User: The target is 5-carboxymethyl-2-hydroxymuconate isomerase from Streptomycetaceae.

Target sequence: MPHLTVEYSANTAGSFDPRSLAEDLHQAVVTIAGGRAGGCKTRFVRQDEVYIADGSPHYAMVHLEIALLSGRTAETKRALSAAAIDLLRRHVAPMPRFEVQCSVDIRDLDGDAYARHDEPRTEQ

Starting antibody Fv, numbered sequentially along each chain: VH: QVQLVQSGAEVKKPGASVKVSCKGSGYTFLTFLIHWVRQAPGQRLEWIGEIVFFIGAPKYNQKFKGRVTLTVDISASTAYMELSSLRSEDTAVYYCARVRFNFRKDTLEVIWGQGTLVTVSS VL: DVVMTQSPLSLPVTPGEPASISCRSSQSLDDYFGNTNLNWYLQKPGQSPQLLIYGASNRASGVPDRFSGSGSGTDFTLKISRVEAEDVGVYYCMQTLEVPHTFGQGTKVEIK

The two are predicted to dock like this:
Amino acid sequence: MPHLTVEYSANTAGSFDPRSLAEDLHQAVVTIAGGRAGGCKTRFVRQDEVYIADGSPHYAMVHLEIALLSGRTAETKRALSAAAIDLLRRHVAPMPRFEVQCSVDIRDLDGDAYARHDEPRTEQ
Amino acid sequence: QVQLVQSGAEVKKPGASVKVSCKGSGYTFLTFLIHWVRQAPGQRLEWIGEIVFFIGAPKYNQKFKGRVTLTVDISASTAYMELSSLRSEDTAVYYCARVRFNFRKDTLEVIWGQGTLVTVSS
Amino acid sequence: DVVMTQSPLSLPVTPGEPASISCRSSQSLDDYFGNTNLNWYLQKPGQSPQLLIYGASNRASGVPDRFSGSGSGTDFTLKISRVEAEDVGVYYCMQTLEVPHTFGQGTKVEIK
Repeated sequence: MPHLTVEYSANTAGSFDPRSLAEDLHQAVVTIAGGRAGGCKTRFVRQDEVYIADGSPHYAMVHLEIALLSGRTAETKRALSAAAIDLLRRHVAPMPRFEVQCSVDIRDLDGDAYARHDEPRTEQ
Repeated sequence: QVQLVQSGAEVKKPGASVKVSCKGSGYTFLTFLIHWVRQAPGQRLEWIGEIVFFIGAPKYNQKFKGRVTLTVDISASTAYMELSSLRSEDTAVYYCARVRFNFRKDTLEVIWGQGTLVTVSS
Repeated sequence: DVVMTQSPLSLPVTPGEPASISCRSSQSLDDYFGNTNLNWYLQKPGQSPQLLIYGASNRASGVPDRFSGSGSGTDFTLKISRVEAEDVGVYYCMQTLEVPHTFGQGTKVEIK
């Protein structure tokens, strides 16, 4: 099932709303790549220590990895990464004192080795 | 009740082009899938293509062999379908449909336009 | 292209009675990701289509409980437990596995 990881440098914290971004990313995965909505999981990983290019403190990063079960076409994965990078661009507020480097990578999960178990909710 | 609003009926001669618009309301950051479907008189529904609204990435039914162009105008909240080199067998009602998953209700939502009759006659 | 075949093509019904519509695909609609790529639509007279069932068995929002879908692989069924006068129209199955997406011929449900 789709696993999304947004890794971001600490100097971008507060420049986007994690909940709002995750909602849009899940929509993109479901509509473009056919992922199951209930299986989409997004995690946000703040990085307090980064070294980008020459180490200047003016650099910042936001990197998204989307891991999907294998079998989707290259065209579908390219459409998804294009939508996802556009979502990052729209969600991250302007930061004119920084060069913010955004990236998206689509990764295949081996369906023959991927396992899952959902424990159902039995109480409200 | 929310619907997509399509442009009005068109009468065209063979060889012409038609551009059908599909306007929605409340388009925000959200990604949509817009499908285009047609129905000739007395016939089944036929899928023409789809486009991802915010990035404009279309997929087409190859039956139309490049005669169809799907585009979006994000600022106008409008999707377009243009069909060129019209033939009499292109006479049909053309529909747009917006597909979105509602994560709060855990259901798929499909909203259809009212349809646009395109008549191709000599 | 995936061929979708519905039966019956015409289904006269008496209100209050059950109805059942079959849809068969030329290939399995189950995908590697665990989806069943089959939707059901109703087109009431003079109206645009509306989604009833997606993923073979999931009711769309606002669709009454009397509608249910079942099936996997190549064989699918739409059931109406008690037909009401408002249920008349043409029912279509649609596969969403492959481009181009394709519809069945339609089943016209009408009151006897």

Advisor: All structures and binding changes discussed here are computed predictions, not laboratory measurements.

User: With H: and L: marking the antibody's heavy and light chains, and target residues unprefixed, what does the swap L:F33R do?

Advisor: L:F33, in CDR-L1, lies against the target's L69, S70, G71 and R72. With arginine there, computed binding goes down. The variant cannot be placed reliably on the target, so its contacts are unknown. Arginine may be a poor substitute for the ring along this mostly loop segment. The starting design remains the baseline.

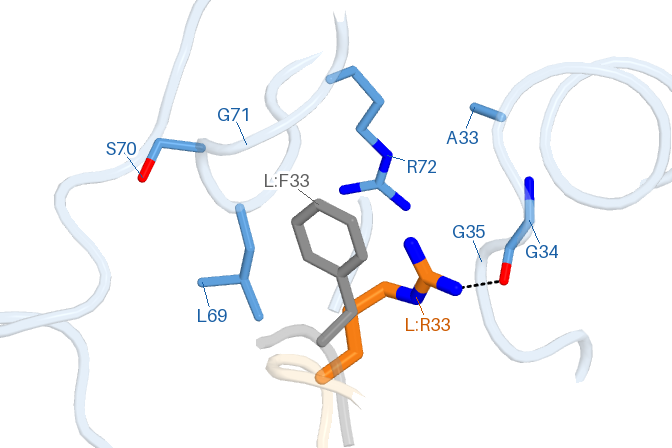
L:F33R, with the old side chain in gray, the new one in orange, and target residues including L69 to R72 in blue. Each close-up shows one of several predicted models, with close polar atoms joined by dashes; the text counts only contacts that most of the models share.

User: What about H:R100H, in CDR-H3?

Advisor: H:R100 only grazes Q27, on a target helix. The swap is predicted to be neutral. Histidine rests against Q27 and hydrogen-bonds to it, but a new hydrogen bond may do little more than replace one to water. The baseline keeps arginine.

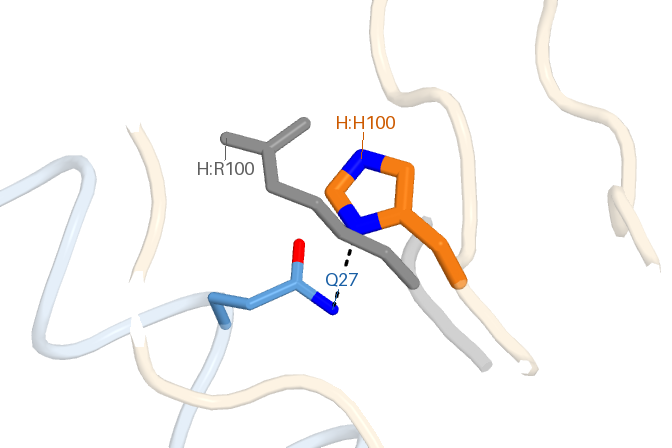
H:R100H beside the target's Q27.

User: And H:F103Y, in the same loop?

Advisor: H:F103 sits against H26, Q27 and A37. The tyrosine variant is a poorer predicted binder and is set aside. No trustworthy pose emerges, so it is only a guess that the added hydroxyl lacks room or a polar partner.

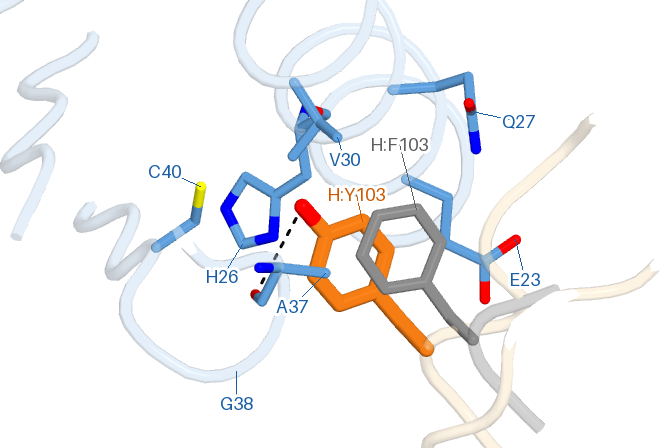
H:F103Y with target residues including H26, Q27, V30 and A37.

User: How does tyrosine fare in the light chain, as L:F33Y?

Advisor: This alters the ring lying along L69 to R72. Predicted binding is unchanged, and so is the baseline. Tyrosine touches G35, L69 and R72 and hydrogen-bonds to R72, while H:V52 loses its contact with I32. The gains and losses may cancel.

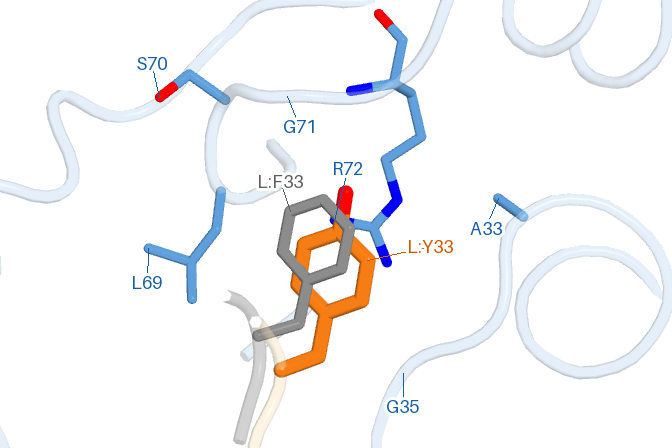
L:F33Y with target residues including G35, L69 and R72.

User: What happens with H:F101V?

Advisor: H:F101, in CDR-H3, makes a backbone hydrogen bond to Q27 and leans on A37. This variant is expected to be a weaker binder, so phenylalanine stays. The modelled pose is too uncertain to interpret. A short, branched valine might fail to reach A37 or might shift the backbone that bonds to Q27.

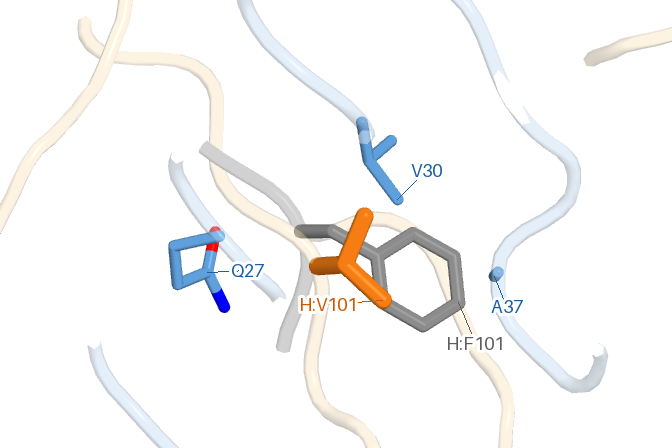
H:F101V with the target's Q27, V30 and A37.

User: And H:L33S, in CDR-H1?

Advisor: H:L33 touches the target's helical T31. Serine is predicted to be deleterious and is not kept. There is no dependable pose to inspect, though a small polar side chain plausibly gives up the nonpolar packing that leucine provides.

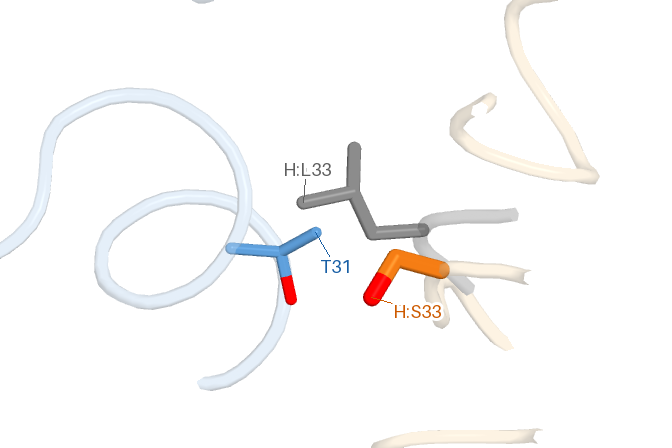
H:L33S beside the target's T31.

User: What does H:F29R do?

Advisor: H:F29, also in CDR-H1, rests against R90. Computed binding goes up, and this variant becomes the baseline. The arginine forms salt bridges with E23 and D24, while H:F54 trades its contact with R90 for one with A83. A polar side chain probably suits the surroundings of this acidic helical patch better than an aromatic ring does.

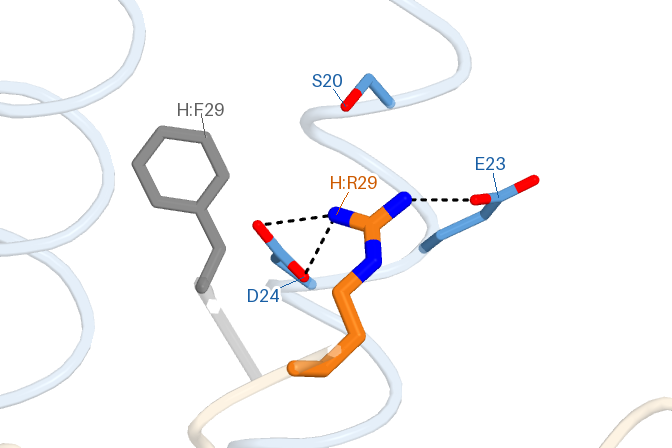
H:F29R near the target's S20, E23 and D24, with the old binder laid onto the new pose.

User: On that baseline, what about H:F103V?

Advisor: Here H:F103 contacts H26, Q27, V30 and A37. The swap is predicted to be neutral and is not carried forward. Valine retains H26, Q27 and A37 and adds a backbone hydrogen bond to Q27. Among other shifts, H:F101 gains a backbone hydrogen bond to the target's T31, while H:R29 loses its salt bridge with E23 and approaches the like-charged R90. Taken with the tyrosine result, this suggests that the site accepts a smaller nonpolar group more readily than a longer, polar-tipped one.

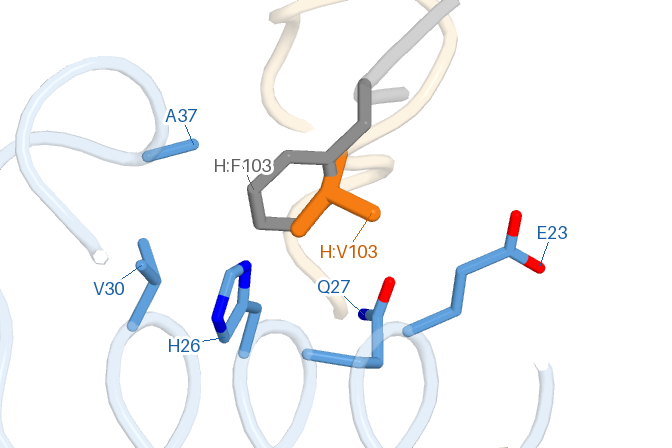
H:F103V with target residues including H26, Q27, V30 and A37.

User: How about H:F54L, in CDR-H2?

Advisor: H:F54 lies on a helix, against A83, D86 and L87. The leucine variant is a better predicted binder, so the baseline now carries H:F29R and H:F54L. Leucine keeps those contacts and also reaches R90. Elsewhere, H:T31 gains a backbone hydrogen bond to the target's T31, and L:Y32 loses a hydrogen bond to the backbone of D112. Leucine may fit the helix surface more snugly than a flat ring can.

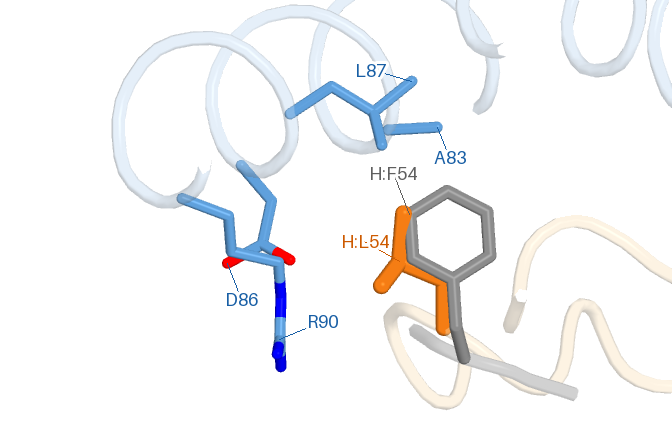
H:F54L with the target's A83, D86, L87 and R90.

User: What comes of H:L33F?

Advisor: In this baseline, H:L33 just brushes the target's T31. Predicted binding is sharply reduced, and leucine stays. The ring does press on T31, and H:R104 gains a salt bridge with E23. However, H:T31 loses contact with L87, H:L54 loses D86, and L:N35 no longer hydrogen-bonds to the backbone of G34. The extra bulk seems to disturb the wider interface. Since serine is also unfavorable, a medium-sized nonpolar residue appears to fit best.

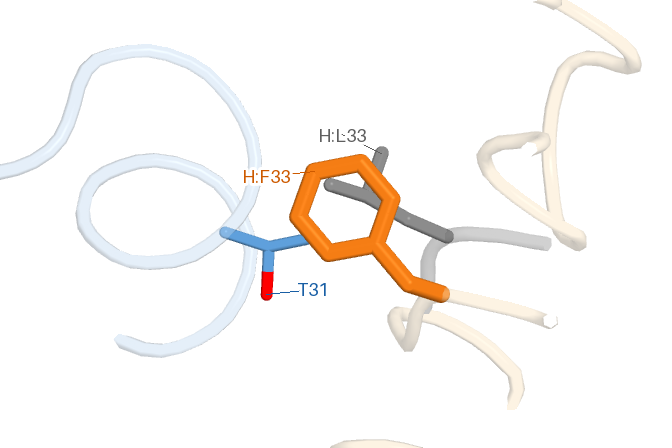
H:L33F beside the target's T31.

User: And H:R29S?

Advisor: H:R29 forms salt bridges with E23 and D24 and lies against D24. With serine, predicted binding is unchanged, and the baseline keeps arginine. Serine hardly reaches D24, and some contacts made by H:T31 and H:K59 disappear too. The salt bridges therefore look dispensable, and the earlier gain may owe more to removing phenylalanine than to adding a charge.

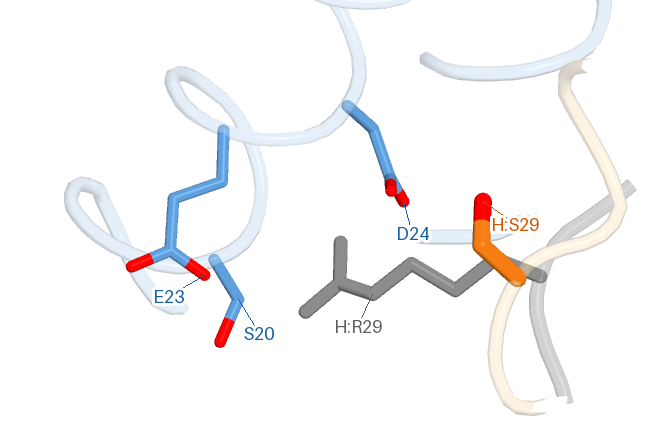
H:R29S with the target's S20, E23 and D24.

User: What about L:F33K?

Advisor: L:F33 still covers L69 to R72. Lysine is predicted to be neutral and is not adopted. It hydrogen-bonds to the backbone of the target's A33 and lies against R72 despite their like charges. Its neighbor L:Y32 picks up L69, G71 and a hydrogen bond to the backbone of R72, while H:T31 and H:K59 lose contacts. L:Y32 may be compensating for the missing ring. Positive charge alone thus cannot readily explain the arginine result, although that comes from a different baseline.

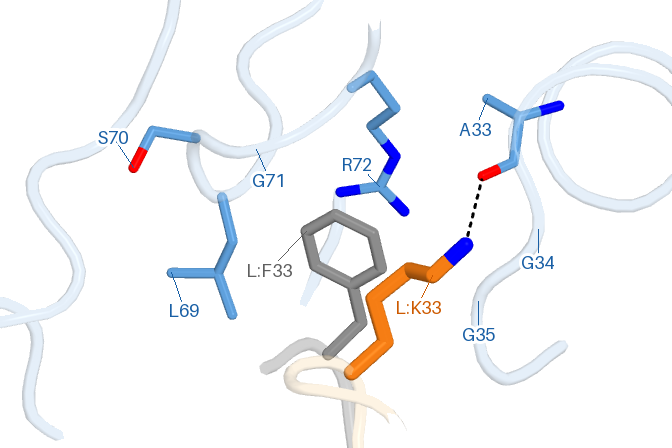
L:F33K with target residues including A33 and L69 to R72.

User: What does lysine do in CDR-H2, as H:L54K?

Advisor: H:L54 contacts A83, D86, L87 and R90. This variant is expected to be a much weaker binder, so the baseline stands. Lysine gives up that packing and puts its positive charge near R90. H:R29 also loses its salt bridges with E23 and D24, though L:Y32 gains contact with L69. Lost nonpolar packing combined with charge repulsion is the likely cause.

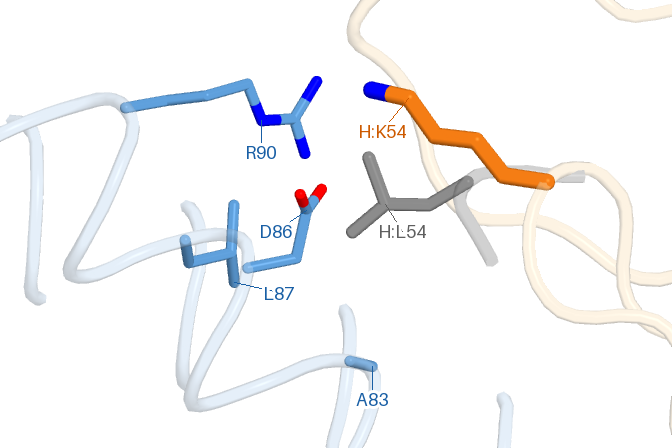
H:L54K with the target's A83, D86, L87 and R90.

User: And H:T31V, in CDR-H1?

Advisor: H:T31 sits against Q27, A28 and L87, with a backbone hydrogen bond to the target's T31. Predicted binding is greatly improved, and the swap joins the baseline. Valine touches the same Q27, A28 and L87, and the hydrogen bond is no longer seen, so the contacts alone do not explain the gain. Valine has nearly the shape of threonine, with a methyl in place of the hydroxyl, and may be less costly to bury beside A28 and L87.

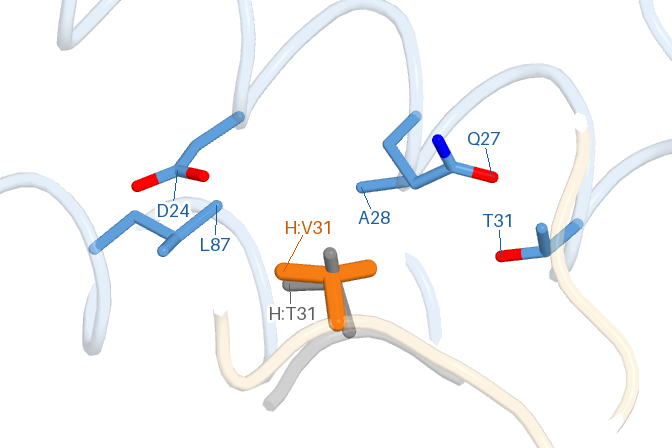
H:T31V with target residues including Q27, A28, T31 and L87.

User: Which variant ranks highest overall?

Advisor: The one combining H:F29R, H:F54L and H:T31V, with the light chain unchanged. It is a far better predicted binder than the start, and its interface is modelled with confidence.

Its sequence is: VH: QVQLVQSGAEVKKPGASVKVSCKGSGYTRLVFLIHWVRQAPGQRLEWIGEIVFLIGAPKYNQKFKGRVTLTVDISASTAYMELSSLRSEDTAVYYCARVRFNFRKDTLEVIWGQGTLVTVSS VL: DVVMTQSPLSLPVTPGEPASISCRSSQSLDDYFGNTNLNWYLQKPGQSPQLLIYGASNRASGVPDRFSGSGSGTDFTLKISRVEAEDVGVYYCMQTLEVPHTFGQGTKVEIK

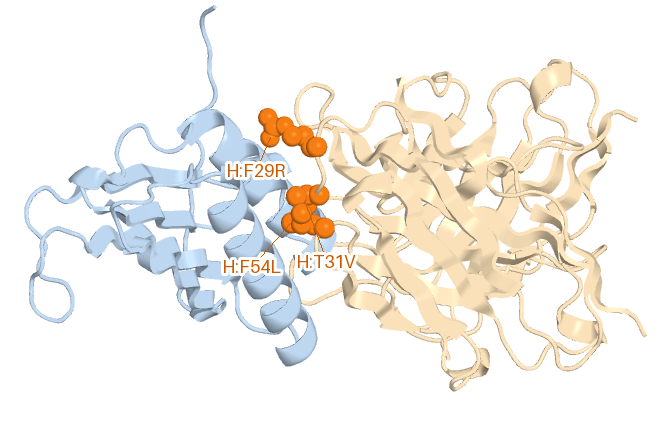
The whole final complex, with the target in pale blue, the binder in pale orange, and side chains that differ from the start as orange spheres.

User: What does this target want from a binder?

Advisor: The predictions favor compact nonpolar side chains against its helices. H:V31 meets Q27, A28 and L87, and H:L54 covers A83, D86, L87 and R90. H:V52 on I32 and H:I55 on A79, A82 and A83 extend that surface, though no variant tests them.

In CDR-H3, the predictions favor phenylalanine at H:101, which touches V30 and A37 and bonds to Q27 through the backbone. H:103 suits a nonpolar residue, either phenylalanine or valine, against H26, Q27 and A37. Near E23 and D24, H:29 appears to prefer a polar residue, with arginine and serine about equal. In the light chain, L:Y32 touches S70 and G111, while L:33 meets the region around R72 and accepts phenylalanine, tyrosine or lysine.

The predictions argue most strongly against lysine at H:54 and phenylalanine at H:33, where leucine is preferred. They also disfavor serine at H:33, valine at H:101, tyrosine at H:103 and arginine at L:33. Overall, they favor well-fitted nonpolar packing over extra hydrogen bonds or salt bridges.